The target, a response regulator from Rhizobiaceae (possibly a single domain of it): MKILIVEDRDDKFEDIALVARPSCPQGSSFHRSTTSVSAIDELGRCPWSLLLLDMSIDIRSGKVNVARGGHANLGGLDIIEYLYLFEVSLPTIIITGFDYFEAARSEERMTELVGLDKIAATAAAKIGKNFLGVVRYQDTGWRDDLQSLIMNWRA

The starting design, a 76-residue minibinder: MAYKDMTPAQQKQFDDDMELMKYHLIQAQYNATRIERAMKRYKETGDPEAKKEIIDNTASAIGHFQELAAVAKGMN

Folding the sequences together gives this model.
């Protein structure tokens, strides 16, 4: 099985991998992407079995803010949109350390904070049964939560 | 100049420009897929919102291709 972990923080990636490697089937291979552009490129190269997705990743290396207003702050949503628009059936677990995300919804002076509940609802609406759940990385039991979601997926 | 002959700083700038072009290309591809779906829905239902989606996503795709071209034109 091929597992893609999308996470730009080295320490968080290692924490996730320490849970994911023993939880996934024996012989599973693990791959990392750090931006939505690179993740989308990897998703298009071969079939994948599971996606572990940090929603707050950058769109691309170097954190260039696009002058089109605010869309860069939720790079993980671009990955969900890819799965939706191209009808890619890929079980996905969202892993995040934030409850709120910045998104620009209108022109001038409207920066909207987007709650994790809305992010989860968007993921569920876009990818349906492939949305396995959300793990809150800041929660004390997040390792057990992640393991449980992976074990339920493999069953 | 071939990528392999660039300095590390030149390679980083080249890689950043390539990723920015990839971002715009991805957004235009999303626009194209939304247009195709909206065209099908418009044929099936006549829904004026489907027609609006075609128009709006076409304008967005044009904007992304223009940004992509501008990045490419600025590269050495």

The site combined a nonpolar surface, formed by target Val37, Ile40, Tyr82, Leu85 and Phe86, with the acidic residues Asp78, Glu81 and Glu87 and a segment around Arg60 and Ser61. The binder laid its first helix across it, from Glu19 to Arg37, while its second helix contributed a salt bridge from Glu67 to target Arg68. All structures and outcomes were computed rather than measured, with each effect judged by comparing predicted interfaces. Every candidate was made from the best design at that point, called the parent.

## Candidate 1: Glu19Lys and Gln29His

Glu19Lys reversed the charge of a binder residue that lay against target Arg60 and Ser61 and hydrogen-bonded to the Ser61 backbone. Gln29His replaced one that grazed target Phe86. The candidate ranked far worse and was dropped. It could not be placed reliably on the target. Repulsion between the lysine and Arg60 was a plausible cause, although the two edits were not separated.

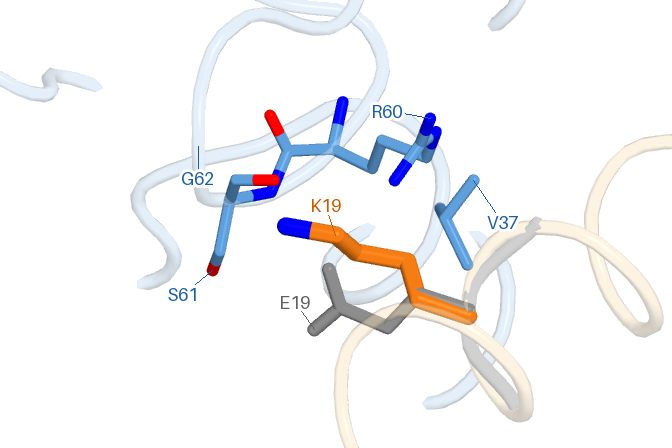
Glu19Lys, laid onto the parent's pose, with the old side chain gray, the new one orange, and target Val37, Arg60, Ser61 and Gly62 blue. These views use one predicted model apiece and draw its polar contacts as dashes; the text counts only contacts that most of the models share.

## Candidate 2: Gln29Arg and Thr33Val

Gln29Arg lengthened the side chain at the edge of target Phe86, and Thr33Val exchanged a hydroxyl for a methyl group beside target Leu85. This pair came out ahead in the prediction and became the parent. Arg29 now rested on Phe86, and Val33 touched both Leu85 and Phe86. Fuller coverage of this nonpolar patch probably helped, through either edit or both.

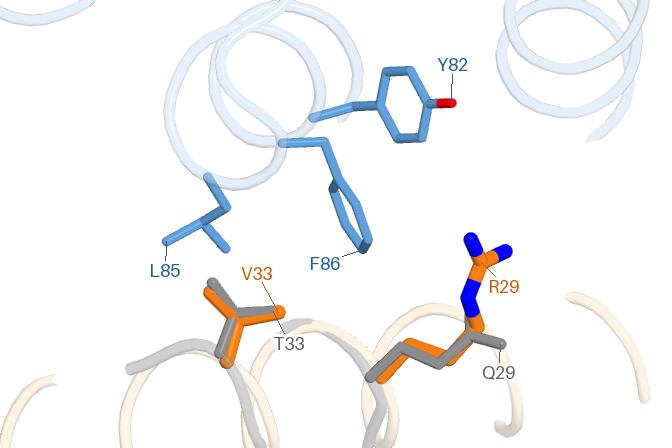
Thr33Val and Gln29Arg beside target Tyr82, Leu85 and Phe86.

## Candidate 3: Glu19Ala and Arg37Phe

Glu19Ala shortened a residue that touched target Val37 and Arg60 and hydrogen-bonded to Ser61. Arg37Phe replaced an arginine that bonded to the backbone of target Tyr84 and Leu85 and formed a salt bridge with Glu87. Predicted binding was far weaker, and the parent was retained. The binder shifted, leaving Ala19 against Arg60 and Phe37 only brushing Leu85. Neither new side chain could form hydrogen bonds, which likely loosened both ends of the interface.

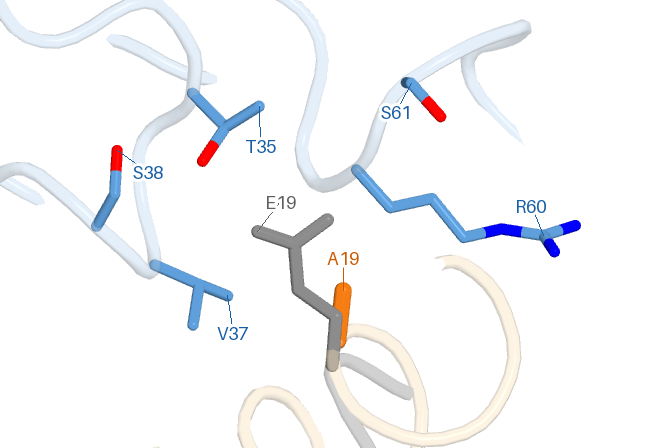
Glu19Ala with target Thr35, Val37, Ser38, Arg60 and Ser61.

## Candidate 4: Tyr30Phe

Tyr30Phe removed the hydroxyl from a residue that hydrogen-bonded to the backbone of target Asp78 and sat among Glu81, Tyr82, Leu85 and Phe86. The edit outperformed the parent in silico and was carried forward. Phe30 kept those neighbours and also lay against Asp78, while binder Gln27 gained a hydrogen bond to that aspartate. The pocket apparently suited a plain aromatic ring, perhaps because the hydroxyl's bond had not repaid the cost of taking it out of water.

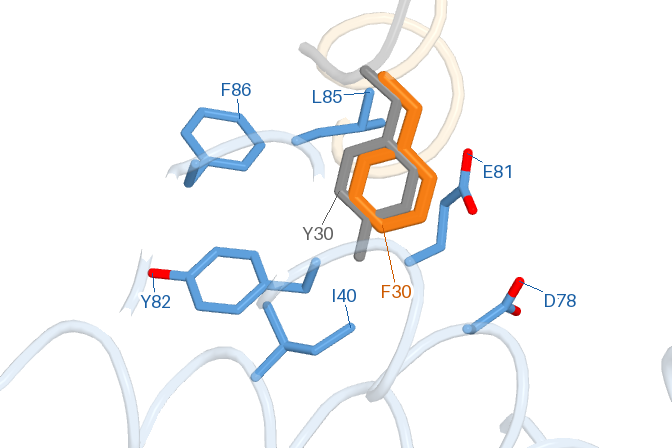
Tyr30Phe among target Ile40, Asp78, Glu81, Tyr82, Leu85 and Phe86.

## Candidate 5: Asp56Glu

Asp56Glu extended an acidic residue on the binder's second helix that had no lasting contact with the target. The ranking was about the same, so the parent stayed. Glu56 also found no partner. A hydrogen bond from binder Glu19 to target Ser61 disappeared without evident cost.

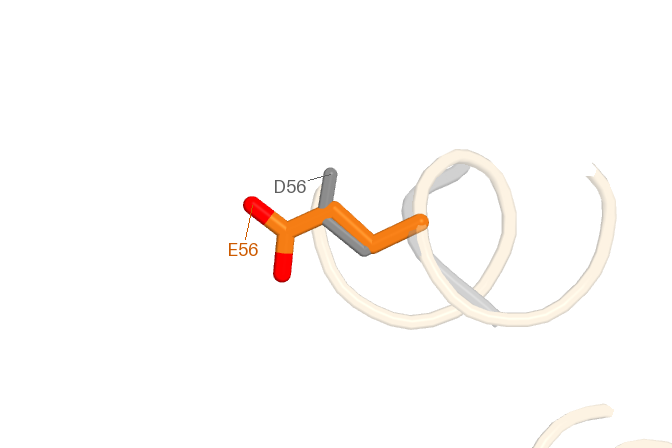
Asp56Glu, with no target residue near enough to draw.

## Candidate 6: Gln27Glu and Arg37Met

Gln27Glu put an acid in place of the amide bonded to target Asp78. Arg37Met removed the charged group that engaged target Tyr84, Leu85 and Glu87. The candidate fell far behind in the prediction and was discarded. No dependable binding arrangement emerged. The glutamate may have repelled Asp78, and methionine could not reproduce the arginine's polar bonds, so either edit might have been responsible.

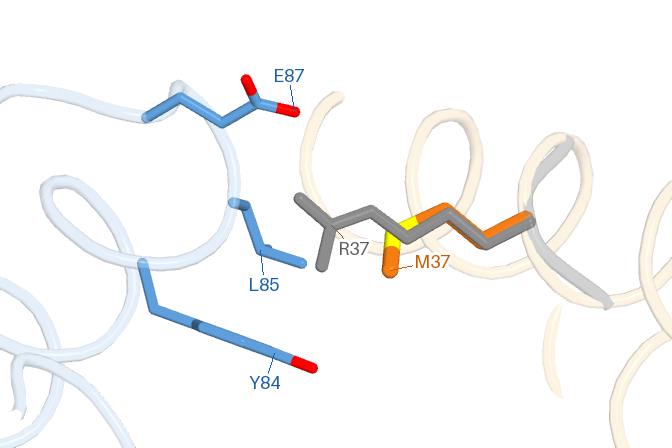
Arg37Met, laid onto the parent's pose, beside target Tyr84, Leu85 and Glu87.

## Candidate 7: Ala59Glu

Ala59Glu added a charge to the binder's second helix, where the alanine had not engaged the target. Predicted binding was essentially unchanged, and the edit was not kept. Glu59 likewise made no consistent contact, presumably lying too far from the site to matter.

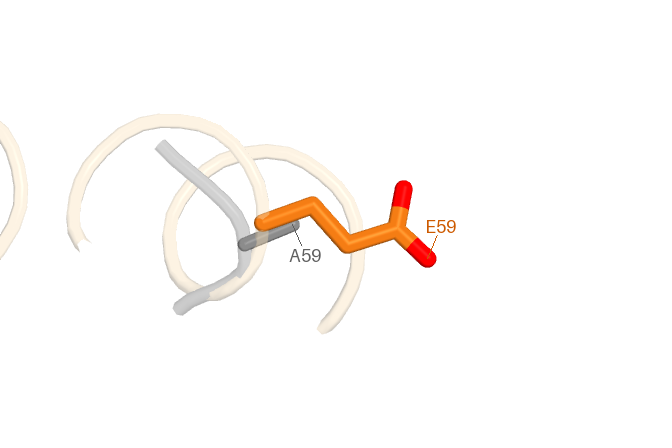
Ala59Glu, with no target residue within drawing range.

## Candidate 8: Glu19Lys and Arg29Phe

Glu19Lys replaced a glutamate that by now hydrogen-bonded to target Thr35 and Ser61 and touched Val37 and Arg60. Arg29Phe offered a ring where arginine had met target Phe86. The pair underperformed by a wide margin in silico and was set aside. Lys19 only skimmed Val37, and Phe29 formed no lasting contact, even with Phe86. Loss of the glutamate's hydrogen bonds was a likely contributor, though Phe29 could have shared the blame.

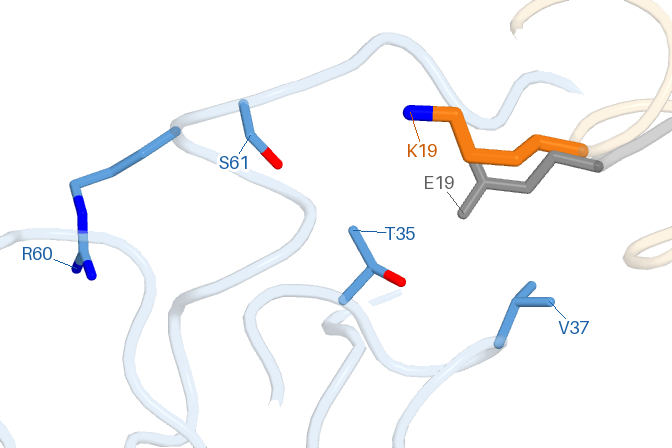
Glu19Lys with target Thr35, Val37, Arg60 and Ser61.

## Candidate 9: Gln27His and Arg29Glu

Gln27His changed the hydrogen-bond partner of target Asp78, and Arg29Glu reversed the charge resting on target Phe86. This candidate ranked about level with the parent, which remained in place. His27 preserved the bond to Asp78, whereas Glu29 scarcely reached Phe86. Unless the edits offset each other, histidine was an adequate substitute and the Arg29 contact was dispensable.

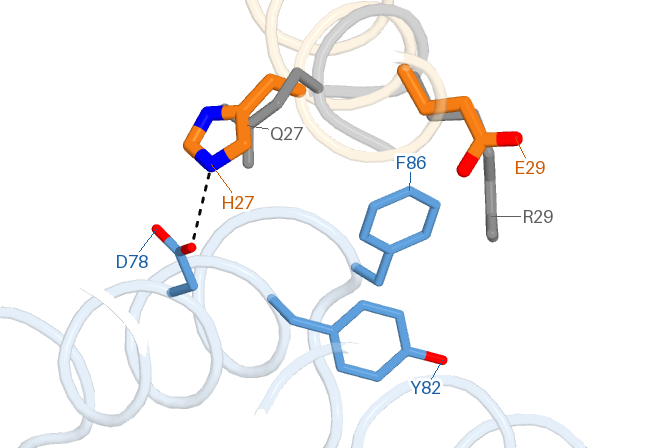
Gln27His and Arg29Glu near target Asp78, Tyr82 and Phe86.

## Candidate 10: Gly63Ser

Gly63Ser gave a small side chain to a second-helix binder position with no regular target partner. The prediction hardly moved, and the glycine was retained. Ser63 stayed out of the interface. Binder Glu19 again lost a hydrogen bond to target Ser61, suggesting that this particular bond counted for little.

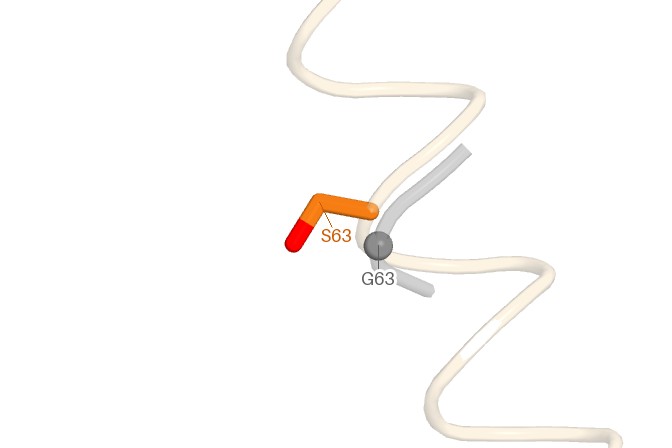
Gly63Ser, with no target residue close enough to show.

## Candidate 11: Glu19Lys and Phe30Ser

Glu19Lys altered the residue bonded to target Thr35 and Ser61, while Phe30Ser removed the ring seated among target Asp78, Glu81, Tyr82, Leu85 and Phe86. Far weaker predicted binding left the parent in place. The binder's position became uncertain, so no new contacts could be assigned. Serine was probably too small to fill the pocket, but its effect could not be distinguished from that of the charge reversal.

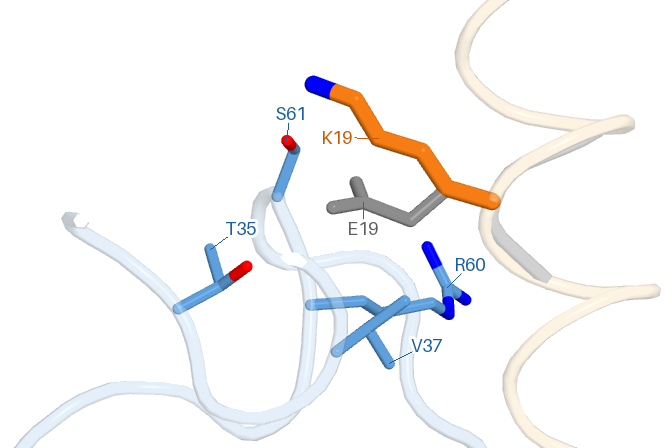
Glu19Lys, laid onto the parent's pose, near target Thr35, Val37, Arg60 and Ser61.

## Candidate 12: Gln13Glu and Asp56Glu

Gln13Glu and Asp56Glu changed one residue on each of the binder's first two helices, neither in sustained contact with the target. The candidate ranked better and became the parent. Glu13 formed a salt bridge with target Lys63, as did binder Asp17, and binder Leu20 settled against the same lysine. Binder Glu19 and Leu20 left target Arg60, and Glu19 traded a hydrogen bond to Ser61 for closer contact with Thr35.

Glu56 remained unengaged and had been neutral alone on the same parent. The gain therefore probably came from Glu13, which helped to surround the lysine with negative charge.

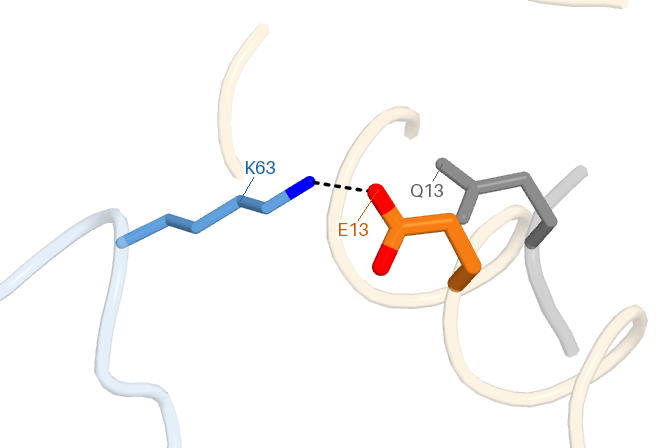
Gln13Glu beside target Lys63.

## Candidate 13: Ala70Lys

Ala70Lys placed a long, positive side chain where the binder's second helix had made no persistent contact. It came out neither ahead nor behind in the prediction and was not adopted. Lys70 found no target partner, which likely explained the indifference.

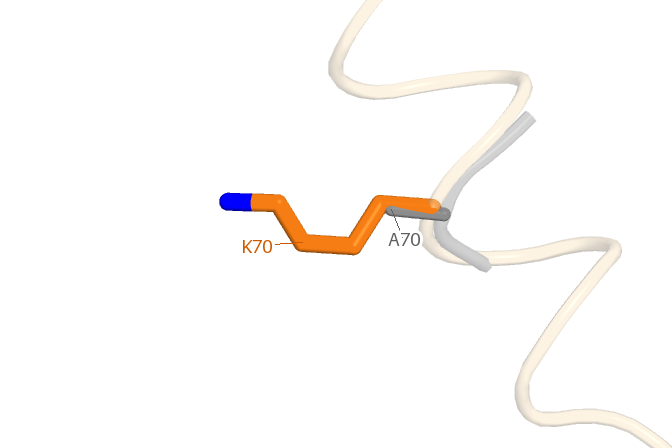
Ala70Lys, with no target residue near enough to appear.

## Candidate 14: Ala59Glu and Ala70Lys

Ala59Glu and Ala70Lys together replaced two binder alanines outside the interface. The pair performed much like the parent in silico, and neither edit was kept. Both new side chains stayed free of the target. Binder Arg37 gained a hydrogen bond to target Tyr84, apparently too minor a change to affect the ranking.

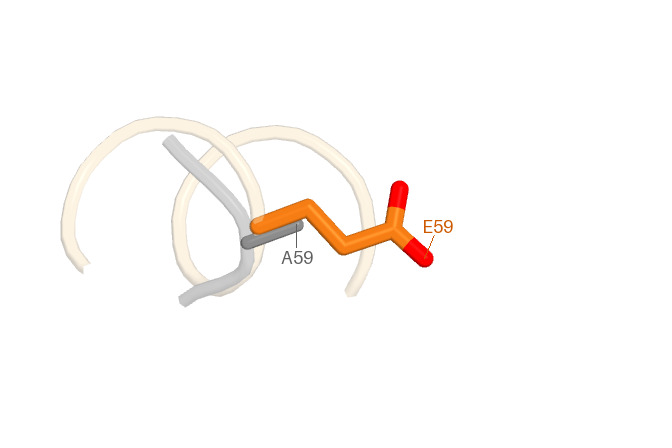
Ala59Glu, with no target residue close enough to draw.

## Candidate 15: Gly63Ser

Gly63Ser was tried on the newer parent, in which this glycine still lacked a target partner. Predicted binding again held about steady, and the parent stood. Ser63 made no durable contact, consistent with a position outside the interface.

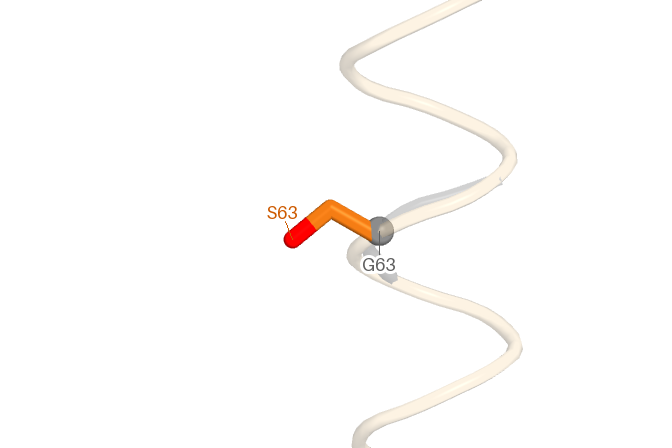
Gly63Ser, with no target residue in drawing range.

## Candidate 16: Phe65Leu

Phe65Leu exchanged a second-helix ring that had no regular target contact for a smaller nonpolar side chain. The ranking showed no clear difference, and the edit was not carried forward. Leu65 did not engage the target either, and probably preserved enough of any packing within the binder.

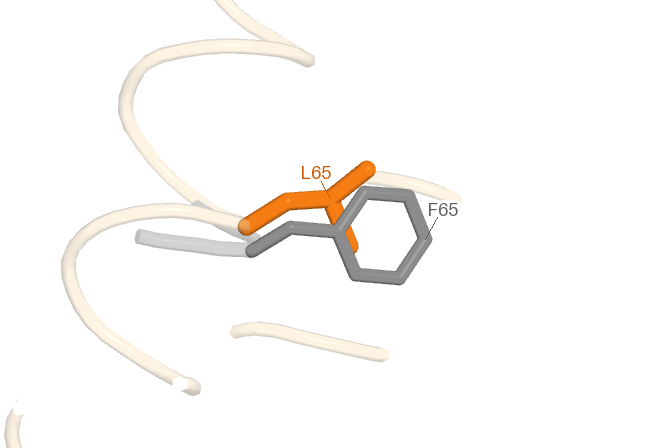
Phe65Leu, with no target residue near enough to show.

## The resulting design

The best design overall was candidate 12: MAYKDMTPAQQKEFDDDMELMKYHLIQARFNAVRIERAMKRYKETGDPEAKKEIIENTASAIGHFQELAAVAKGMN

It carried Gln13Glu, Gln29Arg, Tyr30Phe, Thr33Val and Asp56Glu. It ranked far better than the starting design, and its interface was predicted with confidence.

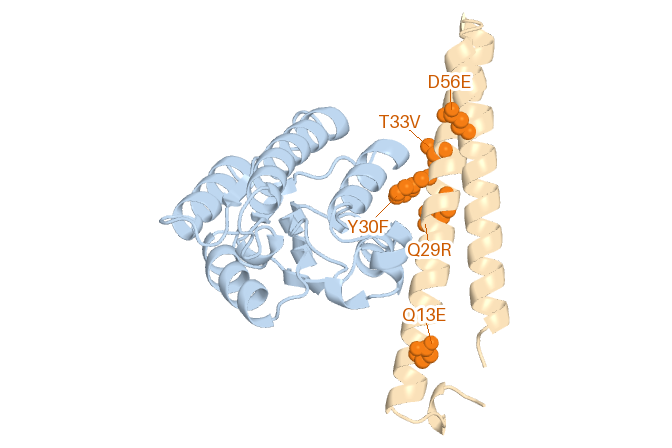
The final complex, with the target pale blue, the binder pale orange and the side chains that differ from the start as orange spheres.

The predictions favored a single contact helix with a nonpolar centre and charge-matched ends. At the centre, phenylalanine at binder position 30 suited the pocket better than tyrosine, and a small nonpolar residue at 33 covered target Leu85 and Phe86. Binder Ile26 met target Val37 and Ile40, and binder Tyr23 met Val64, Ala67 and Arg68, although neither was varied. Position 27 accommodated a hydrogen-bond donor, glutamine or histidine, facing target Asp78, while position 29 seemed less dependent on its arginine.

At one end, the favored binder residues were acidic: Glu13 and Asp17 for target Lys63, and Glu19 for target Thr35. At the other they were basic: Arg34 for target Glu81, and Arg37 for target Glu87 and the nearby backbone.

Every candidate that replaced binder Glu19 or Arg37 ranked far worse, although each carried two edits. With the same caveat, the predictions argued against an acid at position 27 and a small polar residue at 30. Edits confined to the second helix, away from the target, offered no predicted benefit.